The binder, an antibody Fv, covered a lysine- and arginine-rich surface of a DUF1801 domain-containing protein from Cyclobacteriaceae, spanning several strands and the neighbouring loops and helices. All structures and outcomes here are model predictions, and experiments might show different effects on binding. Residues are numbered sequentially along each chain.

Target sequence: MKTESSNPVLIYLDQLDHPLKPEILKIREIIFSANPDLTEHIKWNAPSFCLEGEDKITYNLSPKKDSIQLVLHRGAKKRDLPKEKLINEDSGLLKWAANDRAVIRFTSMQEILEDETKIQEIIQKWLEVA

Starting Fv: VH: QVQLQETGGGLVQPGGSMKISCVTSGFTFSYVDMSWVRQSPGKGLEWVAEILDEDDDGTTYYAPSVKGRFTVSRDDSQNMVYLQMNNLRAEDTGIYYCAQLEVLPGDGDYWGQGTTVTVSS VL: DIVLTQTPLTLPVSPGQRATISCRASQSLENGLNSYLNWYQQKPGQPPKLLVHASSILESGVPARFSGSGSGTDFTLTIHPVEPEDFATYYCQQDLEYPLTFGGGTKLEIK

Folding the sequences together gives this model.
Amino acid sequence: MKTESSNPVLIYLDQLDHPLKPEILKIREIIFSANPDLTEHIKWNAPSFCLEGEDKITYNLSPKKDSIQLVLHRGAKKRDLPKEKLINEDSGLLKWAANDRAVIRFTSMQEILEDETKIQEIIQKWLEVA
Amino acid sequence: QVQLQETGGGLVQPGGSMKISCVTSGFTFSYVDMSWVRQSPGKGLEWVAEILDEDDDGTTYYAPSVKGRFTVSRDDSQNMVYLQMNNLRAEDTGIYYCAQLEVLPGDGDYWGQGTTVTVSS
Amino acid sequence: DIVLTQTPLTLPVSPGQRATISCRASQSLENGLNSYLNWYQQKPGQPPKLLVHASSILESGVPARFSGSGSGTDFTLTIHPVEPEDFATYYCQQDLEYPLTFGGGTKLEIK
């Protein structure tokens, strides 16, 4: 039952001192609700979620910022840049840094709860193609 | 392909002013924090200034050595970053790089080739 | 401001040997379990290139002969075995707080 207390991500989250920690925990719930087959580990100073051994979704929790970011990406392996954005959607939540990298920014629990279904759908679409 | 290109360097007298520029391509500029980093043979690398993306209202930060004399700015419609340098000193001599230093997960850093600023009488 | 002190300033090694470069910070570079120390490589006439972030995470395309380690105030970049293309200057850099700061550099030279 609490063998998950040896889980590096849960240990990391337990020790995390972040003003948006409840939001971080809620987003983690949404991520797993979108695909319960994801695995997780700590990389890039943050929780990172993998599908089939490749990192696909990672937080950016920079201490120099007063928000949290959820980064959708294709991992650390170099790849050819797609000619078009990997997913087609119009939620208004994604800010694209490249055709294969997008960011969702959060500053409050209210934002997350209002957009929960959209966030879940975006993650589902991302994991199907990334 | 991400590309950064600095322009505008040259020779300037102490006490003078100069504005250098960086044009960027290959990413959505308005969502990227941008830095200026300079290098001199005697002092190595020194972070100079940073301007945050539009989500952080373009907030600016400066190294103590340049605060009050240098102003970083951006024009997101032109994919440009600028560094206005006033009251220049000999110590400001060096190669000035524009750079994206914050590495998003799964990405790398990006640097221009640099532009040389020489402050000499 | 956080001061980073690198040692040695110059490190002569032969290809095939181990190189060890140290970076010491004037205060801890950790926040919780996170570490905010990065390593850059710079070859003559080129801009710096990130090799290691978060103390120990290799950037994409960086060979496994590079490794970063350390915590708190003491950090190490190790190259083993050193290859001819590794002769360059190496800088540590902290991104925990503004102003961002670099170490003074370590020049890796052919012995």

At the outset, heavy-chain CDR-H1 and CDR-H2 faced target K65, K95 and R105, while CDR-H3 lay between target W44 and R101. Light-chain CDR-L1 met target Y12 and N45, and CDR-L3 met K64. Each variant was built on the current lead, initially this Fv, and compared with it.

Heavy-chain P105N + light-chain L96I ranked lower. The proline had nestled among target W44, T58, V71 and H73, its backbone hydrogen-bonded to R101. Asparagine kept only W44 and H73, suggesting that a polar amide suited this partly hydrophobic site poorly. Light-chain position 96 remained peripheral.

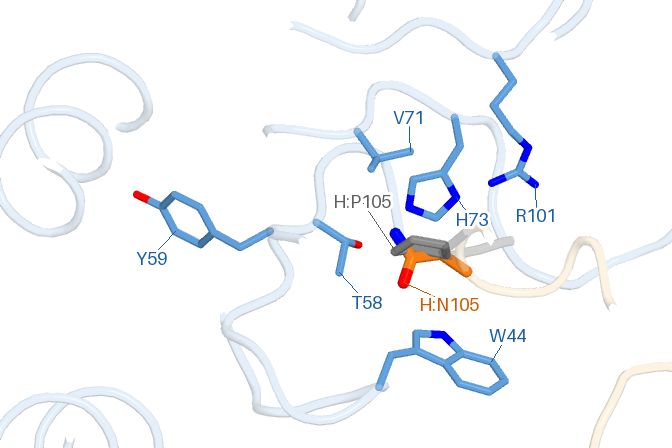
Heavy-chain P105N near target W44, T58, V71, H73 and R101, with the old side chain gray, the new one orange and target residues blue. Here and below, any dashes link polar atoms that lie close in one sampled model; a bond that most other predictions lack is treated as absent in the text.

Heavy-chain P105M+G106V + light-chain S35Q+Y98Q was predicted to weaken binding. The Fv settled differently, and methionine exchanged the proline's site for target V103. Both heavy-chain positions lost their backbone hydrogen bonds to target R101, while the light-chain glutamines gave up a bond to target N45 and most contact with K64.

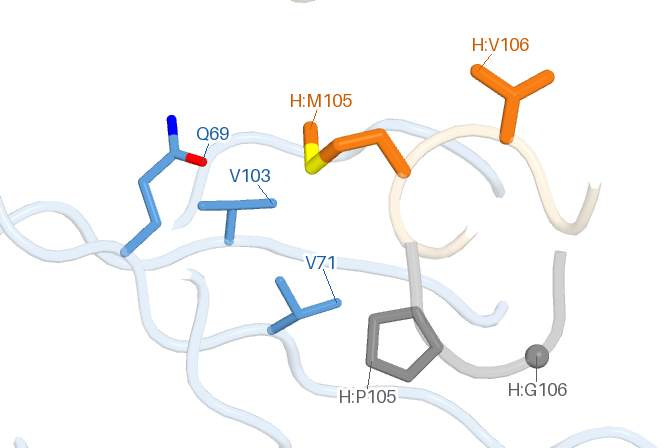
Heavy-chain P105M+G106V near target Q69, V71 and V103, with the old binder overlaid on the new pose.

Heavy-chain L52S+D107G + light-chain N34Q+S60T also ranked below the lead. The smaller heavy-chain residues drew away from target K65 and R101, forfeiting the salt bridge to the latter. Glutamine still hydrogen-bonded to target Y12 but not to the N45 backbone. Threonine's added contact with target A76 and K78 evidently did not compensate.

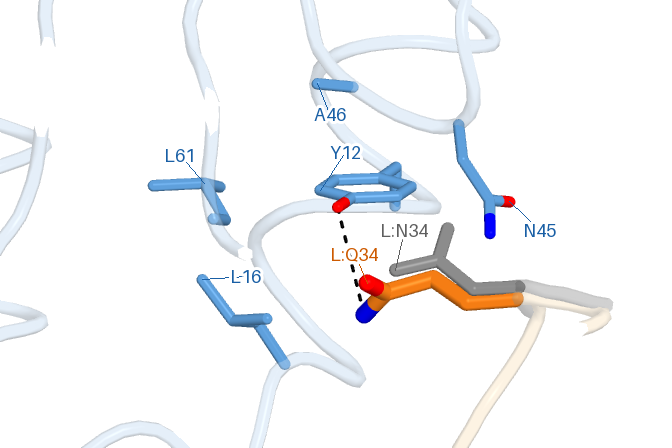
Light-chain N34Q beside target Y12 and N45.

Heavy-chain Y31M+D33H + light-chain S60G+Y98F left the ranking about level, and the lead was retained. Methionine reached beyond target K95 to W96, A97 and V103, and phenylalanine preserved contact with K64. Histidine, however, reduced a salt bridge with target K65 to a hydrogen bond, and glycine lost the bond to the A76 backbone. Gains and losses may have cancelled.

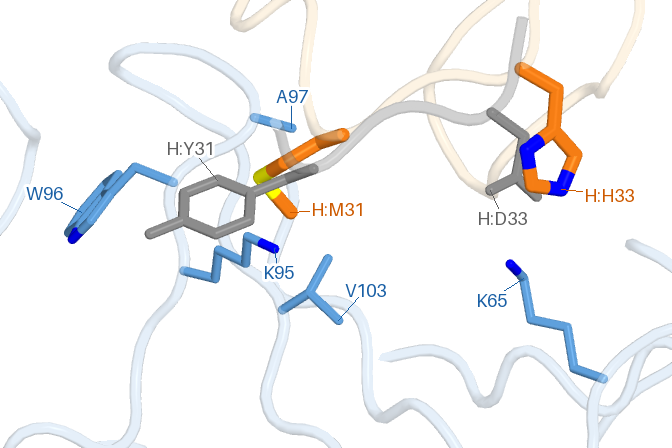
Heavy-chain Y31M+D33H with target K65, K95, W96, A97 and V103.

Light-chain L33G+N34M was predicted to weaken binding sharply. Glycine removed the leucine that had rested against target Y12 and Q15. Methionine touched target Y12, I42 and N45 but could not reproduce asparagine's hydrogen bonds. CDR-L1 thus lost a nonpolar and a polar anchor together, and either could have been decisive.

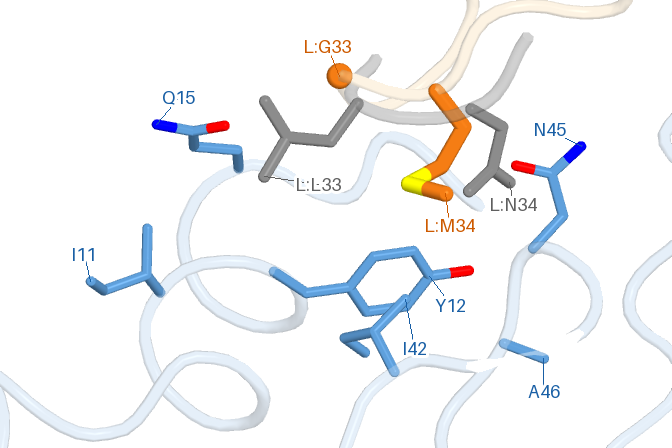
Light-chain L33G+N34M near target Y12, Q15, I42 and N45.

With heavy-chain L52N+D53E+D55N + light-chain N31H, the design ranked lower. Heavy-chain D55 had engaged target K95 and R105, whereas asparagine held neither, and position 52 withdrew from target K65. The new glutamate took over the salt bridge to K95 and histidine met target P63, apparently too little in return.

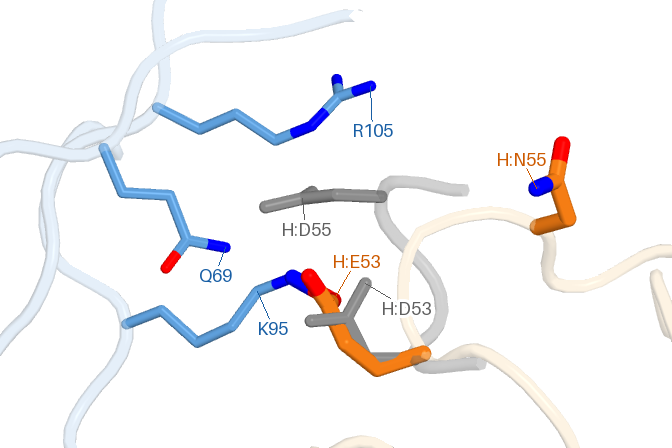
Heavy-chain D53E+D55N near target Q69, K95 and R105, with the old binder overlaid on the new pose.

Weaker binding was predicted for heavy-chain Y31R+L104I + light-chain E97D+Y98H. Arginine and histidine kept their predecessors' contacts with target K95 and K64, though the arginine placed like charges together, and aspartate lay clear of the target. Isoleucine leaned against target R101, while heavy-chain P105 and G106 lost their backbone bonds to it, a possible cost.

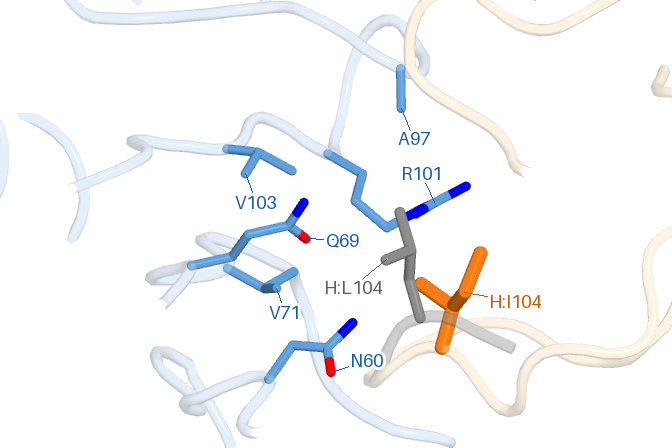
Heavy-chain L104I near target N60, Q69 and R101.

Heavy-chain F27R+Y31W+D55W + light-chain N34S was predicted to strengthen binding and became the current lead. Where tyrosine had met only target K95, heavy-chain W31 also covered W96 and A97 and hydrogen-bonded to the W96 backbone. Heavy-chain W55 gave up aspartate's polar bonds but stayed against target K95 and R105, whose long, cationic side chains can pair well with an aromatic ring. Serine maintained hydrogen bonding to target Y12 and N45, and arginine only grazed A97. The tryptophans plausibly helped, although no mutation was isolated. The gain came despite heavy-chain D107 losing its salt bridge to target R101.

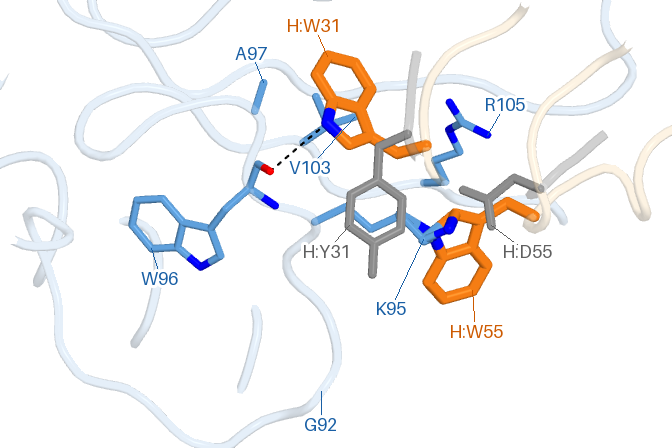
Heavy-chain Y31W+D55W with target K95, W96, A97 and R105.

Heavy-chain G106D + light-chain N31E made little predicted difference and was not carried forward. Aspartate kept the backbone bond to target R101 and added contact with W44, G75 and A76. Glutamate lost asparagine's hydrogen bond to the backbone of target D17 and brought a negative charge near that acid, perhaps offsetting any benefit.

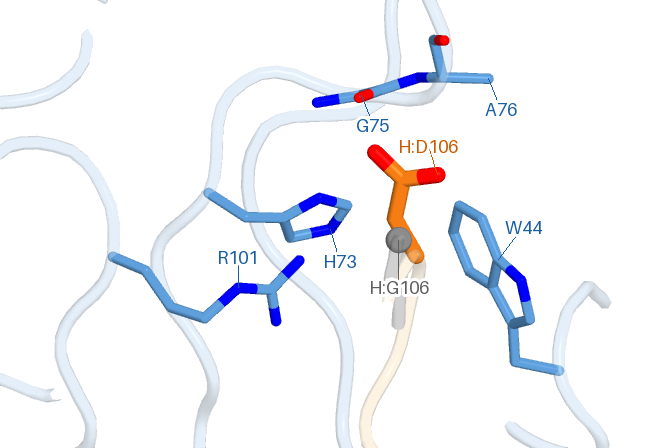
Heavy-chain G106D near target W44, G75, A76 and R101.

Heavy-chain S30R + light-chain Y36H+L96I+Y98R ranked far lower. The heavy-chain arginine found no lasting partner. Histidine stayed against target P63, isoleucine receded from it, and the light-chain arginine sat beside the like-charged target K64. Light-chain S34 and S35 also lost hydrogen bonds to target Y12 and N45, respectively, so a disturbed CDR-L1 may have contributed.

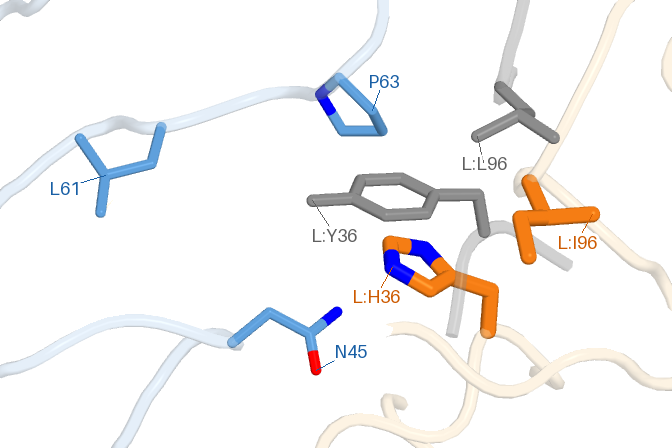
Light-chain Y36H+L96I near target N45, L61 and P63.

Heavy-chain D53Q+P105T was predicted to weaken binding. Threonine retained much of the proline's site and hydrogen-bonded to target R101, but no longer reached V71, which every proline replacement had lost. Glutamine merely brushed target Q69 and V103, while nearby heavy-chain D56 lost its salt bridges to K65 and R105.

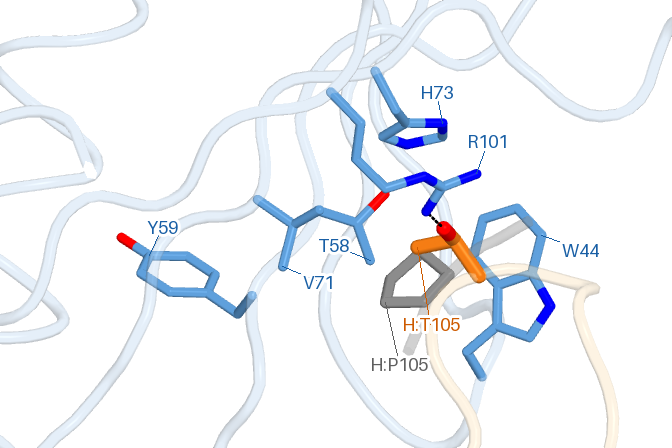
Heavy-chain P105T among target W44, T58, V71, H73 and R101.

Heavy-chain G106D + light-chain A54N fell below the lead. Aspartate now met target W44, H73 and G75, bonding to the G75 backbone instead of R101. Asparagine added a hydrogen bond to target N45, but light-chain S34 and S35 again lost their bonds to Y12 and N45. Since G106D had been tolerated earlier, crowding around target N45 by the asparagine seemed the likelier cause.

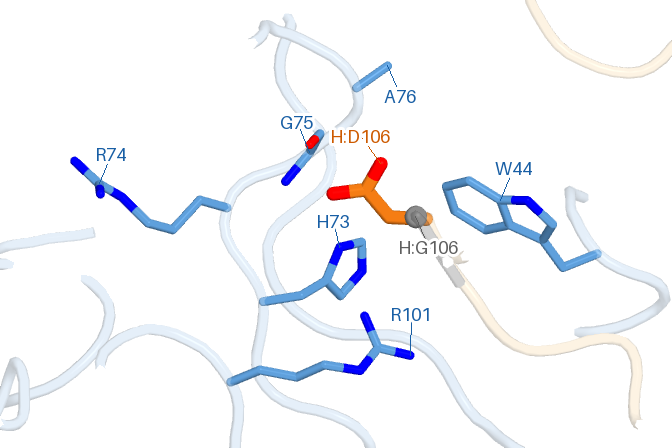
Heavy-chain G106D near target W44, H73, G75 and R101.

For heavy-chain E102Q+G106A, predicted binding was essentially unchanged, and the lead stood. Glutamine lost the hydrogen bond to target N60, while alanine traded the backbone bond to R101 for contact with W44, H73 and G75. Neither bond appeared indispensable.

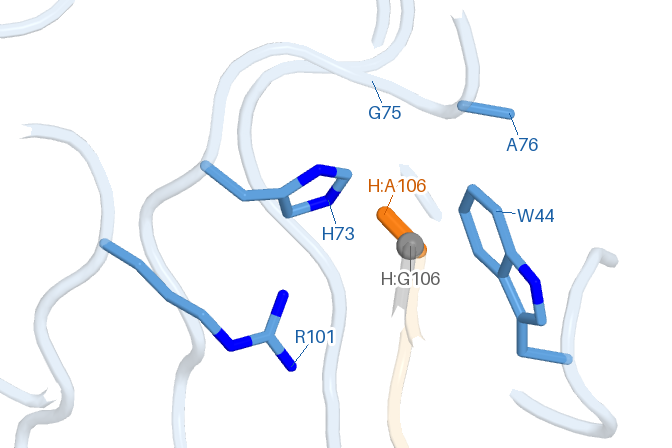
Heavy-chain G106A near target W44, H73, G75 and R101.

Heavy-chain D56M+G106E ranked higher and became the current lead. Methionine surrendered salt bridges to target K65 and R105 but lay along S67, R105 and T107, while heavy-chain D33 gained a salt bridge to R105. Glutamate exchanged the backbone bond to target R101 for contact with W44 and A76. Broader side-chain contact may explain the gain, though neither mutation was tested alone.

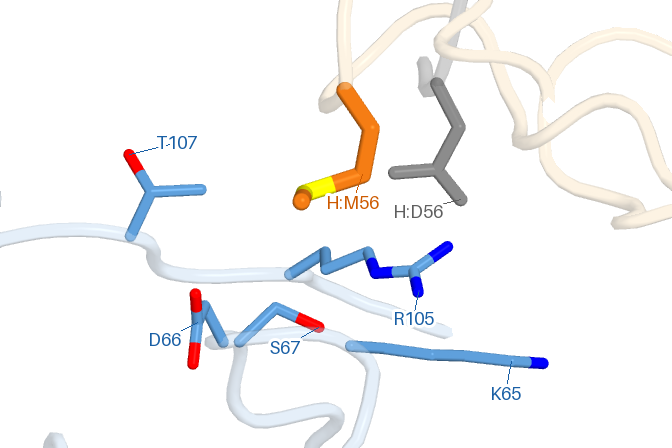
Heavy-chain D56M with target K65, S67, R105 and T107.

This variant was the best overall, carrying heavy-chain F27R+Y31W+D55W+D56M+G106E and light-chain N34S. It ranked far above the starting Fv, with a confidently modelled interface.

Final Fv: VH: QVQLQETGGGLVQPGGSMKISCVTSGRTFSWVDMSWVRQSPGKGLEWVAEILDEWMDGTTYYAPSVKGRFTVSRDDSQNMVYLQMNNLRAEDTGIYYCAQLEVLPEDGDYWGQGTTVTVSS VL: DIVLTQTPLTLPVSPGQRATISCRASQSLENGLSSYLNWYQQKPGQPPKLLVHASSILESGVPARFSGSGSGTDFTLTIHPVEPEDFATYYCQQDLEYPLTFGGGTKLEIK

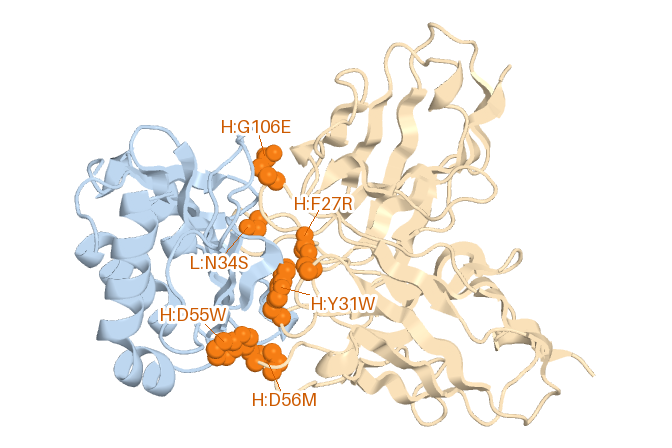
The final complex, with the target pale blue, the binder pale orange and side chains differing from the start shown as orange spheres.

Taken together, the predictions favored covering this basic surface with large side chains backed by acidic ones, although mutations were always tested in groups. In the heavy chain, that meant tryptophans at 31 and 55 flanking target K95, methionine at 56 along R105, and acids such as D33 and E50 near target K65. Heavy-chain P105 was best kept in the site lined by target W44 and V71, whereas position 106 accepted several side chains, including glutamate. In the light chain, the predictions favored leucine at 33 and a small hydrogen-bonding residue at 34 against target Y12 and N45, with aromatics at 36 and 98 against P63 and K64. They argued against replacing the heavy-chain proline, putting arginine directly against the target's lysines, and disturbing the CDR-L1 hydrogen bonds.